The target is putative oocyte-secreted protein 1 homolog, from Eutheria.

Target sequence: MKTILGFKGLFYLHSLIWTCAGDWSAIQVHCTQFWFFARIKPTIFYNLYVNPDEVFLGDGCHVTHVLPNVYYEFFYHPHDCGIVTQPLQEVLLLKTKIRYISRDSTVRSEMPLSCVVHKQKCQ

Starting antibody Fv, with heavy (HC) and light (LC) chains each numbered sequentially: VH: QVQLQQSGPRLVRPSQTLSLTCAISGDSVSSKTALWSWIRQSPSRGLEWLGRTYLGVKWYNDYAVSVKSRITVNPDTSRNQFTLQLNSVTPEDTALYYCARLYVSSFIFAFDYWGQGTLVTVSS VL: QSALTQPASVSGSPGQSITISCTGTSSNIGRVDTVSWYQQHPDKAPKVLLYDVSKRPSGVSSRFSGSKSGNTASLTISGLQAEDQADYHCSSYSIEAPNVFGGGTKLTVL

Computed backbone of the complex, before any changes:
Amino acid sequence: MKTILGFKGLFYLHSLIWTCAGDWSAIQVHCTQFWFFARIKPTIFYNLYVNPDEVFLGDGCHVTHVLPNVYYEFFYHPHDCGIVTQPLQEVLLLKTKIRYISRDSTVRSEMPLSCVVHKQKCQ
Amino acid sequence: QVQLQQSGPRLVRPSQTLSLTCAISGDSVSSKTALWSWIRQSPSRGLEWLGRTYLGVKWYNDYAVSVKSRITVNPDTSRNQFTLQLNSVTPEDTALYYCARLYVSSFIFAFDYWGQGTLVTVSS
Amino acid sequence: QSALTQPASVSGSPGQSITISCTGTSSNIGRVDTVSWYQQHPDKAPKVLLYDVSKRPSGVSSRFSGSKSGNTASLTISGLQAEDQADYHCSSYSIEAPNVFGGGTKLTVL
Repeated sequence: MKTILGFKGLFYLHSLIWTCAGDWSAIQVHCTQFWFFARIKPTIFYNLYVNPDEVFLGDGCHVTHVLPNVYYEFFYHPHDCGIVTQPLQEVLLLKTKIRYISRDSTVRSEMPLSCVVHKQKCQ
Repeated sequence: QVQLQQSGPRLVRPSQTLSLTCAISGDSVSSKTALWSWIRQSPSRGLEWLGRTYLGVKWYNDYAVSVKSRITVNPDTSRNQFTLQLNSVTPEDTALYYCARLYVSSFIFAFDYWGQGTLVTVSS
Repeated sequence: QSALTQPASVSGSPGQSITISCTGTSSNIGRVDTVSWYQQHPDKAPKVLLYDVSKRPSGVSSRFSGSKSGNTASLTISGLQAEDQADYHCSSYSIEAPNVFGGGTKLTVL
């Protein structure tokens, strides 16, 4: 996509930049005005295999579910975890991050996340 | 195994409050993978989602626009149950009411357990 | 009016296949995979048949299959049996609303 299209286009360009930065297949993000859902592989950070107690959403929210095929899930309200809600004219932009905090060392990493919510068509 | 057991009155007069309770066994109302929901069914309207409660960092509620001004859904962690209150009922609120668990792990997003149903009649 | 459109009734003979459609919009069917199907026998609560468009919970027969094309999700029942006579409901956890249901389809086994 060569152009940013008003408020509706900002998230898509931002998201493409991040997902092209390496291991975007290791993360799935989905959101509505009612919930924020993220699923990650333990290989989301290069050269690391993270444990579920070493990875957090936003300001410290724990993994909510660990799947048998080695996925970690976060399911939270859009106002949880220090998720920043930025209202735009026809969408809501939710901004947060996945944080890695090693238990055994001082290693820390972050991956910023954004998700665009189109406002409900409701009077 | 998860089971949802409903209780509450079956006859309510117009303008009063409809109150139902859903008791949970085999899971916790505080589960991070569950949204505890109320759904009603009538011949003219089919299945209609009314609202839910669930625990994120704190307790949250979502309600259908059609009933938002009249509905309250509350958890009760000490009794492991959740409740429906629908104020100012009219005969159009006559329906079969279900509680159900919306399971939200593994992209399932489905009502996998339902209560037995409570037929509530609103009439004088 | 239901946000998802289903036929009011369908019928079939034992051993045949039938398909029940569920049509919505791009926001509640086309762009989401959170589509589920429920079977409801008379005087019983609904029971989940399919989730995520086409996945079966444990204990659900492989005779039930699901698909999605454009803004229409489909439930197909093959090898129709008398016990399949029931109401069938589709549902979507859409981008625009927490949950929406179709109007329901009554399946008659002839």

All structures and outcomes here are computed predictions, with no binding measured.

## Trial 1

Q: What do HC V57Q and LC A97E do to the starting design?

A: They are predicted to stabilize the complex, and this variant becomes the baseline. Like valine, HC Q57 touches target Y76 and hydrogen-bonds to D80 through its backbone, but it also reaches target C61 and C81, bonding to the latter's backbone. LC 97 only grazes target F34 either way. The longer, polar glutamine seems the likelier contributor, though the two replacements are not separated.

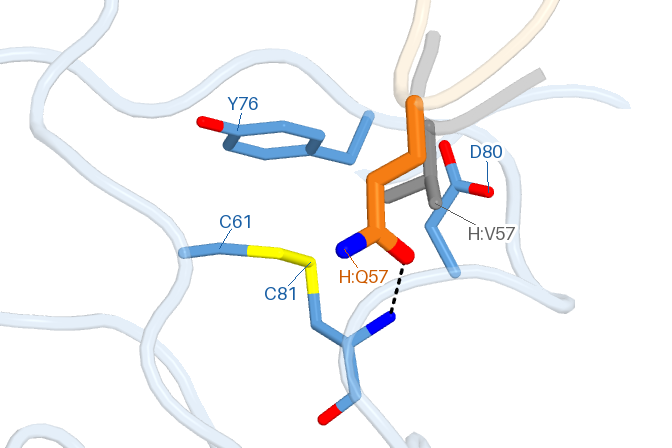
HC V57Q, with the old side chain gray, the new one orange and target C61, Y76, D80 and C81 blue. Dashes in these pictures mark polar contacts in a single prediction; the text goes by what most predictions agree on, which may be fewer bonds.

## Trial 2

Q: How does HC Q57Y compare with the baseline?

A: It comes out far behind in the prediction and is dropped. No reliable pose emerges, but a rigid ring may fit poorly where glutamine reaches the backbone of target C81.

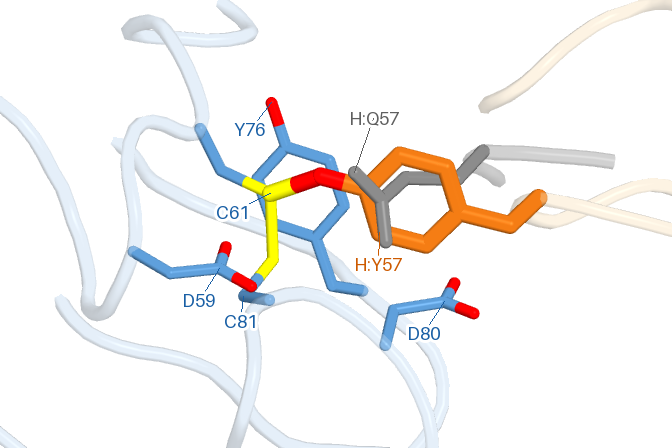
HC Q57Y beside target D59, C61, Y76, D80 and C81.

## Trial 3

Q: What is the effect of LC S94G?

A: The prediction is essentially unchanged, so serine stays. It only brushes target T32 and F34. Glycine still brushes T32, and the loss of a backbone hydrogen bond from LC I95 to target Q33 carries no evident cost.

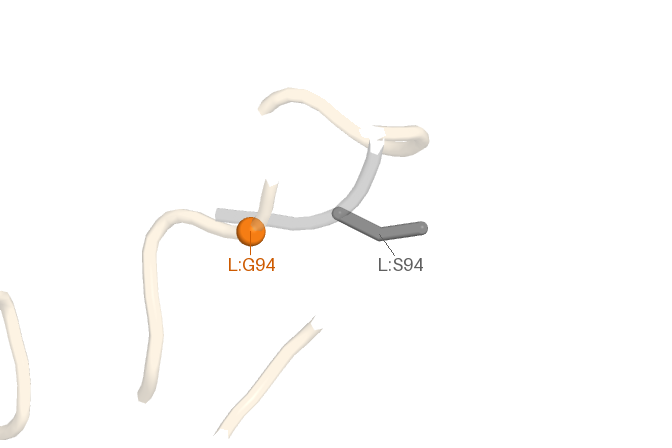
LC S94G, with no target residue near enough to draw.

## Trial 4

Q: How do HC L35Y and LC R31N fare together?

A: The pair is predicted to destabilize the complex greatly and is discarded. In the baseline, HC L35 rests against target F75, and LC R31 hydrogen-bonds to target H118. Tyrosine might crowd the first site, or asparagine fall short of the second, but the variant has no dependable pose to show either.

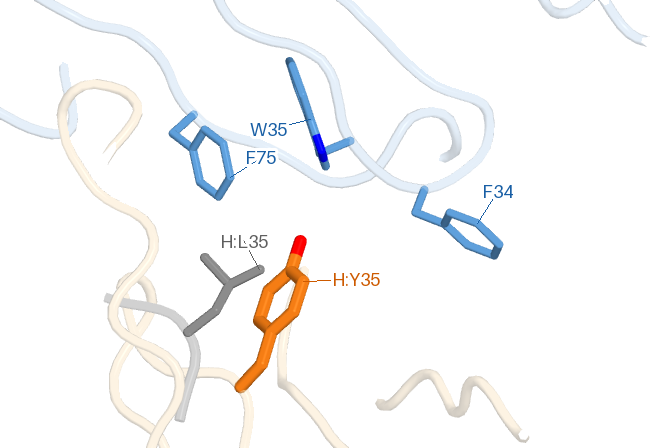
HC L35Y near target F34, W35 and F75.

## Trial 5

Q: What happens with HC S106R and LC Y93R?

A: This variant falls far behind in the prediction, and the baseline stands. HC S106 touches target L67 and bonds to E73 through its backbone, while LC Y93 skims target T32 and W35. The new contacts are uncertain. Added bulk, or repulsion between HC R106 and target R39, could be responsible.

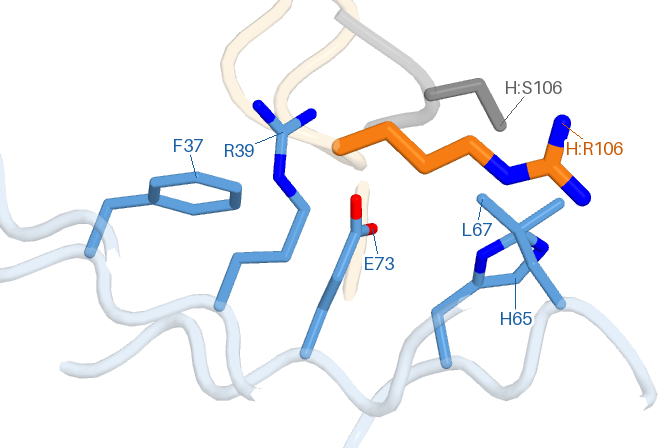
HC S106R laid onto the baseline's pose, with target F37, R39, H65, L67 and E73.

## Trial 6

Q: Where do HC Y60R and HC S106D leave the design?

A: It comes out ahead in the prediction, and both replacements are kept. HC R60 stays against target H77, adds a hydrogen bond to the H79 backbone, and makes a salt bridge with D80 where tyrosine made a hydrogen bond. HC D106 retains serine's contacts and gains a salt bridge with target R39, despite sitting near the negative E73.

Elsewhere, HC Q57 trades packing against target C81 for a bond to D59, LC S27 bonds to target Q120, and LC R31 loses its bond to target H118. Charge pairing plausibly explains the gain, though neither replacement can claim it alone.

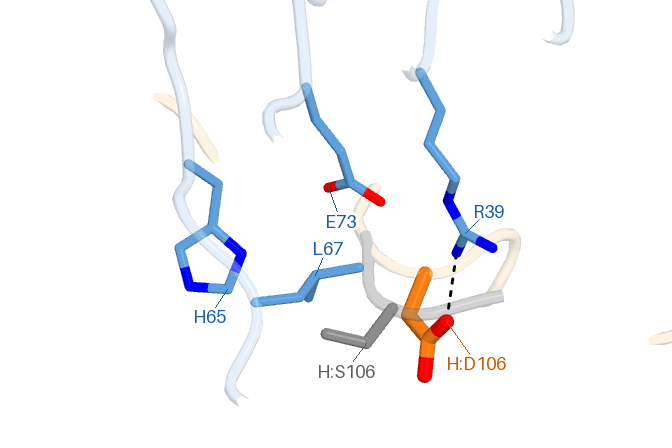
HC S106D among target R39, H65, L67 and E73.

## Trial 7

Q: What does LC Y93E do on its own?

A: It is predicted to stabilize the complex and joins the baseline. Tyrosine lies against target T32 and W35, whereas glutamate both touches W35 and hydrogen-bonds to it. An acceptor for the tryptophan's ring NH probably suits this spot better than another ring. Meanwhile, LC R31 settles against target H118, and LC S27 loses its bond to target Q120.

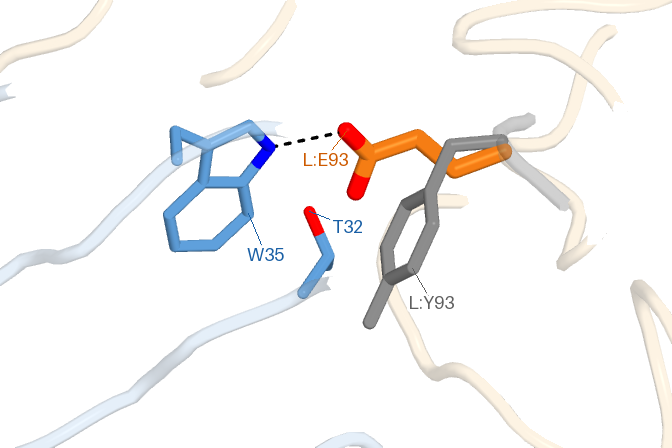
LC Y93E beside target T32 and W35.

## Trial 8

Q: How does the complex respond to HC Y103V and HC V104E?

A: Strong destabilization is predicted, so neither is kept. HC Y103 hardly meets target H65, while HC V104 sits against target F75. Placing a charge against that nonpolar ring may be costly, although the tyrosine could also support the loop's shape. There is no trustworthy pose to settle this.

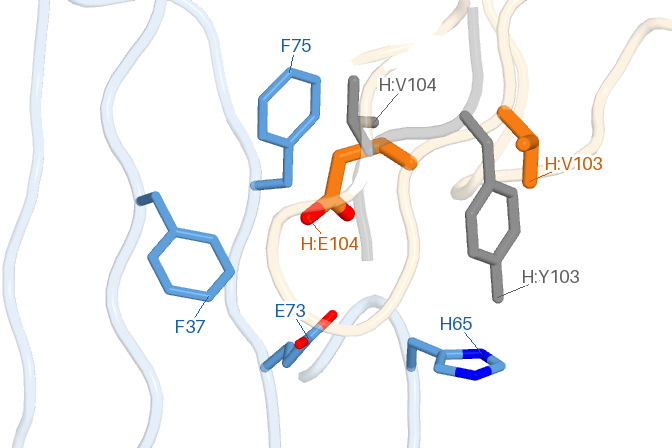
HC Y103V and HC V104E near target F37, H65, E73 and F75.

## Trial 9

Q: What follows from HC D106M and HC F109I?

A: The variant comes out behind in the prediction and is set aside. Methionine preserves the contacts with target L67 and E73 but cannot form the salt bridge with R39. Isoleucine touches target W35 but, unlike phenylalanine, misses F75. Either loss could matter, and new contacts between LC E93 and target T32 apparently do not compensate.

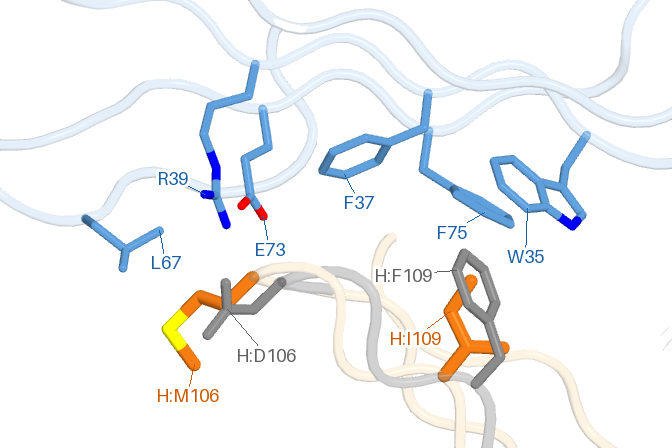
HC D106M and HC F109I with target W35, F37, R39, L67, E73 and F75.

## Trial 10

Q: How do HC Y54W and LC P98V compare with the baseline?

A: Together they come out ahead in the prediction and are carried forward. HC Y54 only grazes target F34, F75 and H77, while the broader tryptophan lies against F75, Y76 and H77. LC V98 touches target F34 as proline did.

LC E96 gains a bond to the target Q120 backbone. HC Q57 and HC S105 lose their respective bonds to target D59 and H65, and LC E93 loses its packing against target W35. Fuller aromatic contact is a reasonable explanation for the gain, but the tryptophan is not tested alone.

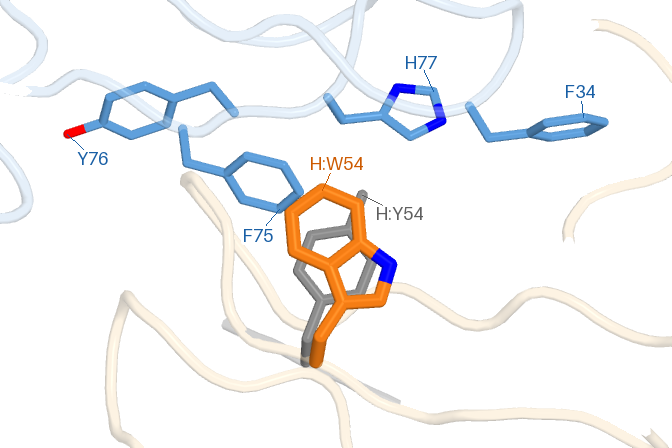
HC Y54W beside target F34, F75, Y76 and H77.

## Trial 11

Q: What do HC F107W and LC I95F do?

A: They come out about level in the prediction, leaving the baseline in place. HC F107 already covers target Q28, H30, F37 and R39, and tryptophan adds A38. LC F95 keeps a backbone bond to target Q33 and adds contact with T32 and V117. HC Q57 regains its bond to target D59, while LC E96 loses its bond to target Q120. More contact need not mean more predicted stability.

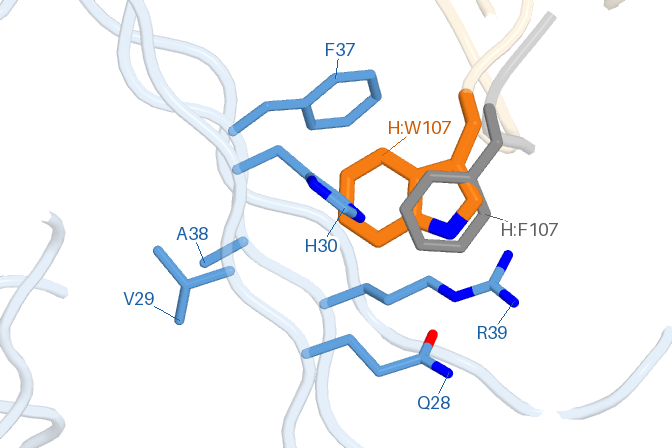
HC F107W against target Q28, V29, H30, F37, A38 and R39.

## Trial 12

Q: What is the result of HC F107N with LC E93Y?

A: The complex is predicted to be much less stable, and both are rejected. Asparagine exchanges phenylalanine's broad packing for a hydrogen bond to target R39. Tyrosine touches target W35 without glutamate's hydrogen bond, reversing trial 7. Among other shifts, HC F109 loses contact with target F37. Both replacements may contribute.

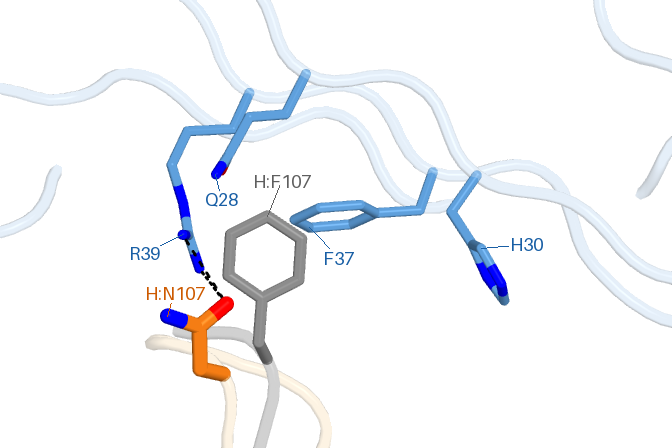
HC F107N near target Q28, H30, F37 and R39.

## Trial 13

Q: How does HC Q57N fare?

A: It is predicted to destabilize the complex, so glutamine stays. Asparagine keeps the contacts with target D80 but loses C61 and the bond to the C81 backbone. Since it carries the same amide on a chain one carbon shorter, reach seems to matter.

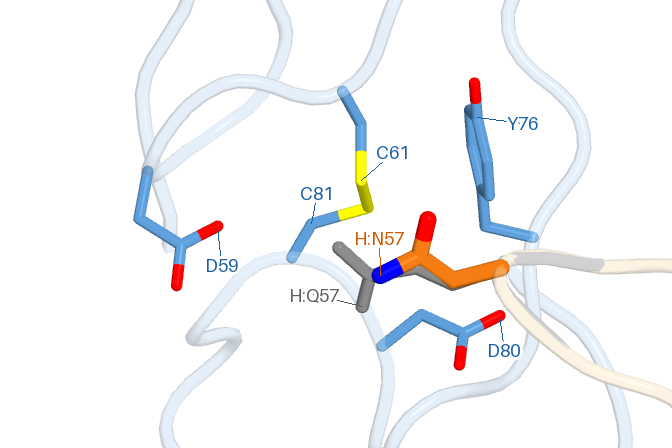
HC Q57N with target D59, C61, Y76, D80 and C81.

## Trial 14

Q: What happens when LC E93Y is paired with LC E96Q?

A: The prediction puts the pair far behind, and the baseline holds. LC Y93 loses the hydrogen bond to target W35 and scarcely touches it. LC Q96 gives up target K119 and Q120 for a backbone bond to Q33. Lost attraction to the lysine may compound the cost of restoring tyrosine.

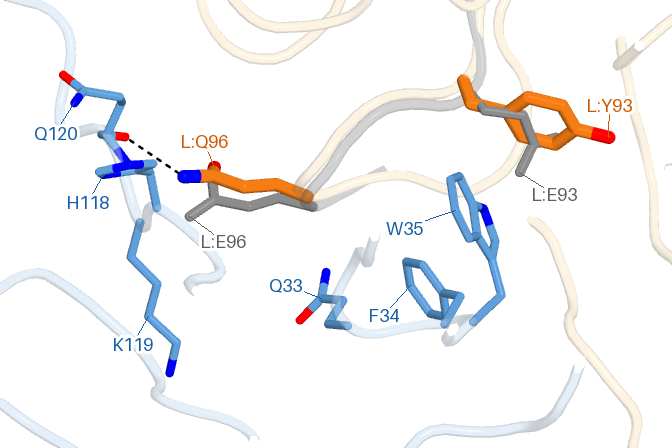
LC E93Y and LC E96Q with target Q33, F34, W35, H118, K119 and Q120.

## Trial 15

Q: What effect does HC S105K have?

A: Predicted stability is about the same, and serine is retained. Lysine swaps the hydrogen bond to target E73 for one to H65 and lies along H65 and L67. Nearby, HC D106 gains a backbone bond to target R39, while HC F107 leaves target Q28 and R39 and meets W35. The gains and losses appear to cancel.

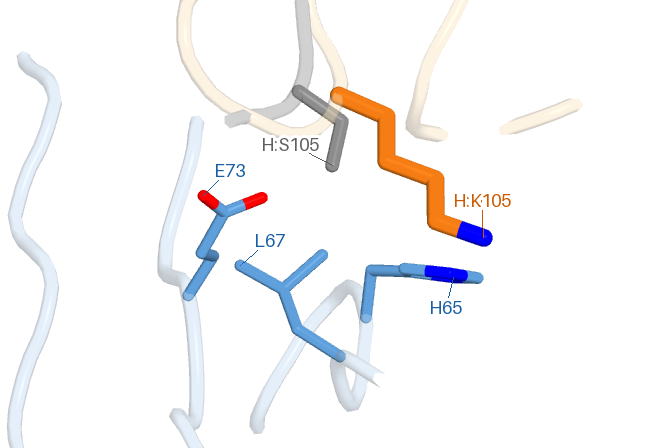
HC S105K beside target H65, L67 and E73.

## What this target wants

The best variant is that of trial 10, far ahead of the start in the prediction. It carries HC Y54W, V57Q, Y60R and S106D, with LC Y93E, A97E and P98V.

Final sequence: VH: QVQLQQSGPRLVRPSQTLSLTCAISGDSVSSKTALWSWIRQSPSRGLEWLGRTWLGQKWRNDYAVSVKSRITVNPDTSRNQFTLQLNSVTPEDTALYYCARLYVSDFIFAFDYWGQGTLVTVSS VL: QSALTQPASVSGSPGQSITISCTGTSSNIGRVDTVSWYQQHPDKAPKVLLYDVSKRPSGVSSRFSGSKSGNTASLTISGLQAEDQADYHCSSESIEEVNVFGGGTKLTVL

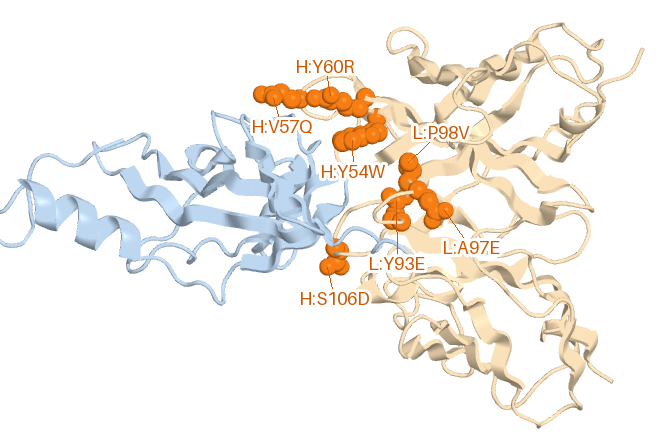
The final complex, with the target pale blue, the binder pale orange and side chains that differ from the start as orange spheres.

The predictions favor nonpolar side chains over the target's aromatic strands: HC L35, W54 and V104 against target F75, HC F109 across target W35, F37 and F75, and an aromatic ring at HC 107 over target F37 and its neighbors.

Around that patch, they favor well-placed polar partners. Single replacements support glutamine at HC 57, reaching the target C81 backbone, and glutamate at LC 93, bonding to target W35. Paired replacements suggest arginine at HC 60 for target D80, aspartate at HC 106 for target R39, and glutamate at LC 96 near target K119. LC 94, LC 95 and HC 105 tolerate the replacements tried.

The predictions disfavor tyrosine or asparagine at HC 57 and tyrosine at LC 93. On the less certain evidence of paired replacements, they also argue against extra bulk at HC 35, a negative charge at HC 104, arginine at HC 106 or LC 93, and removing the rings at HC 107 and HC 109.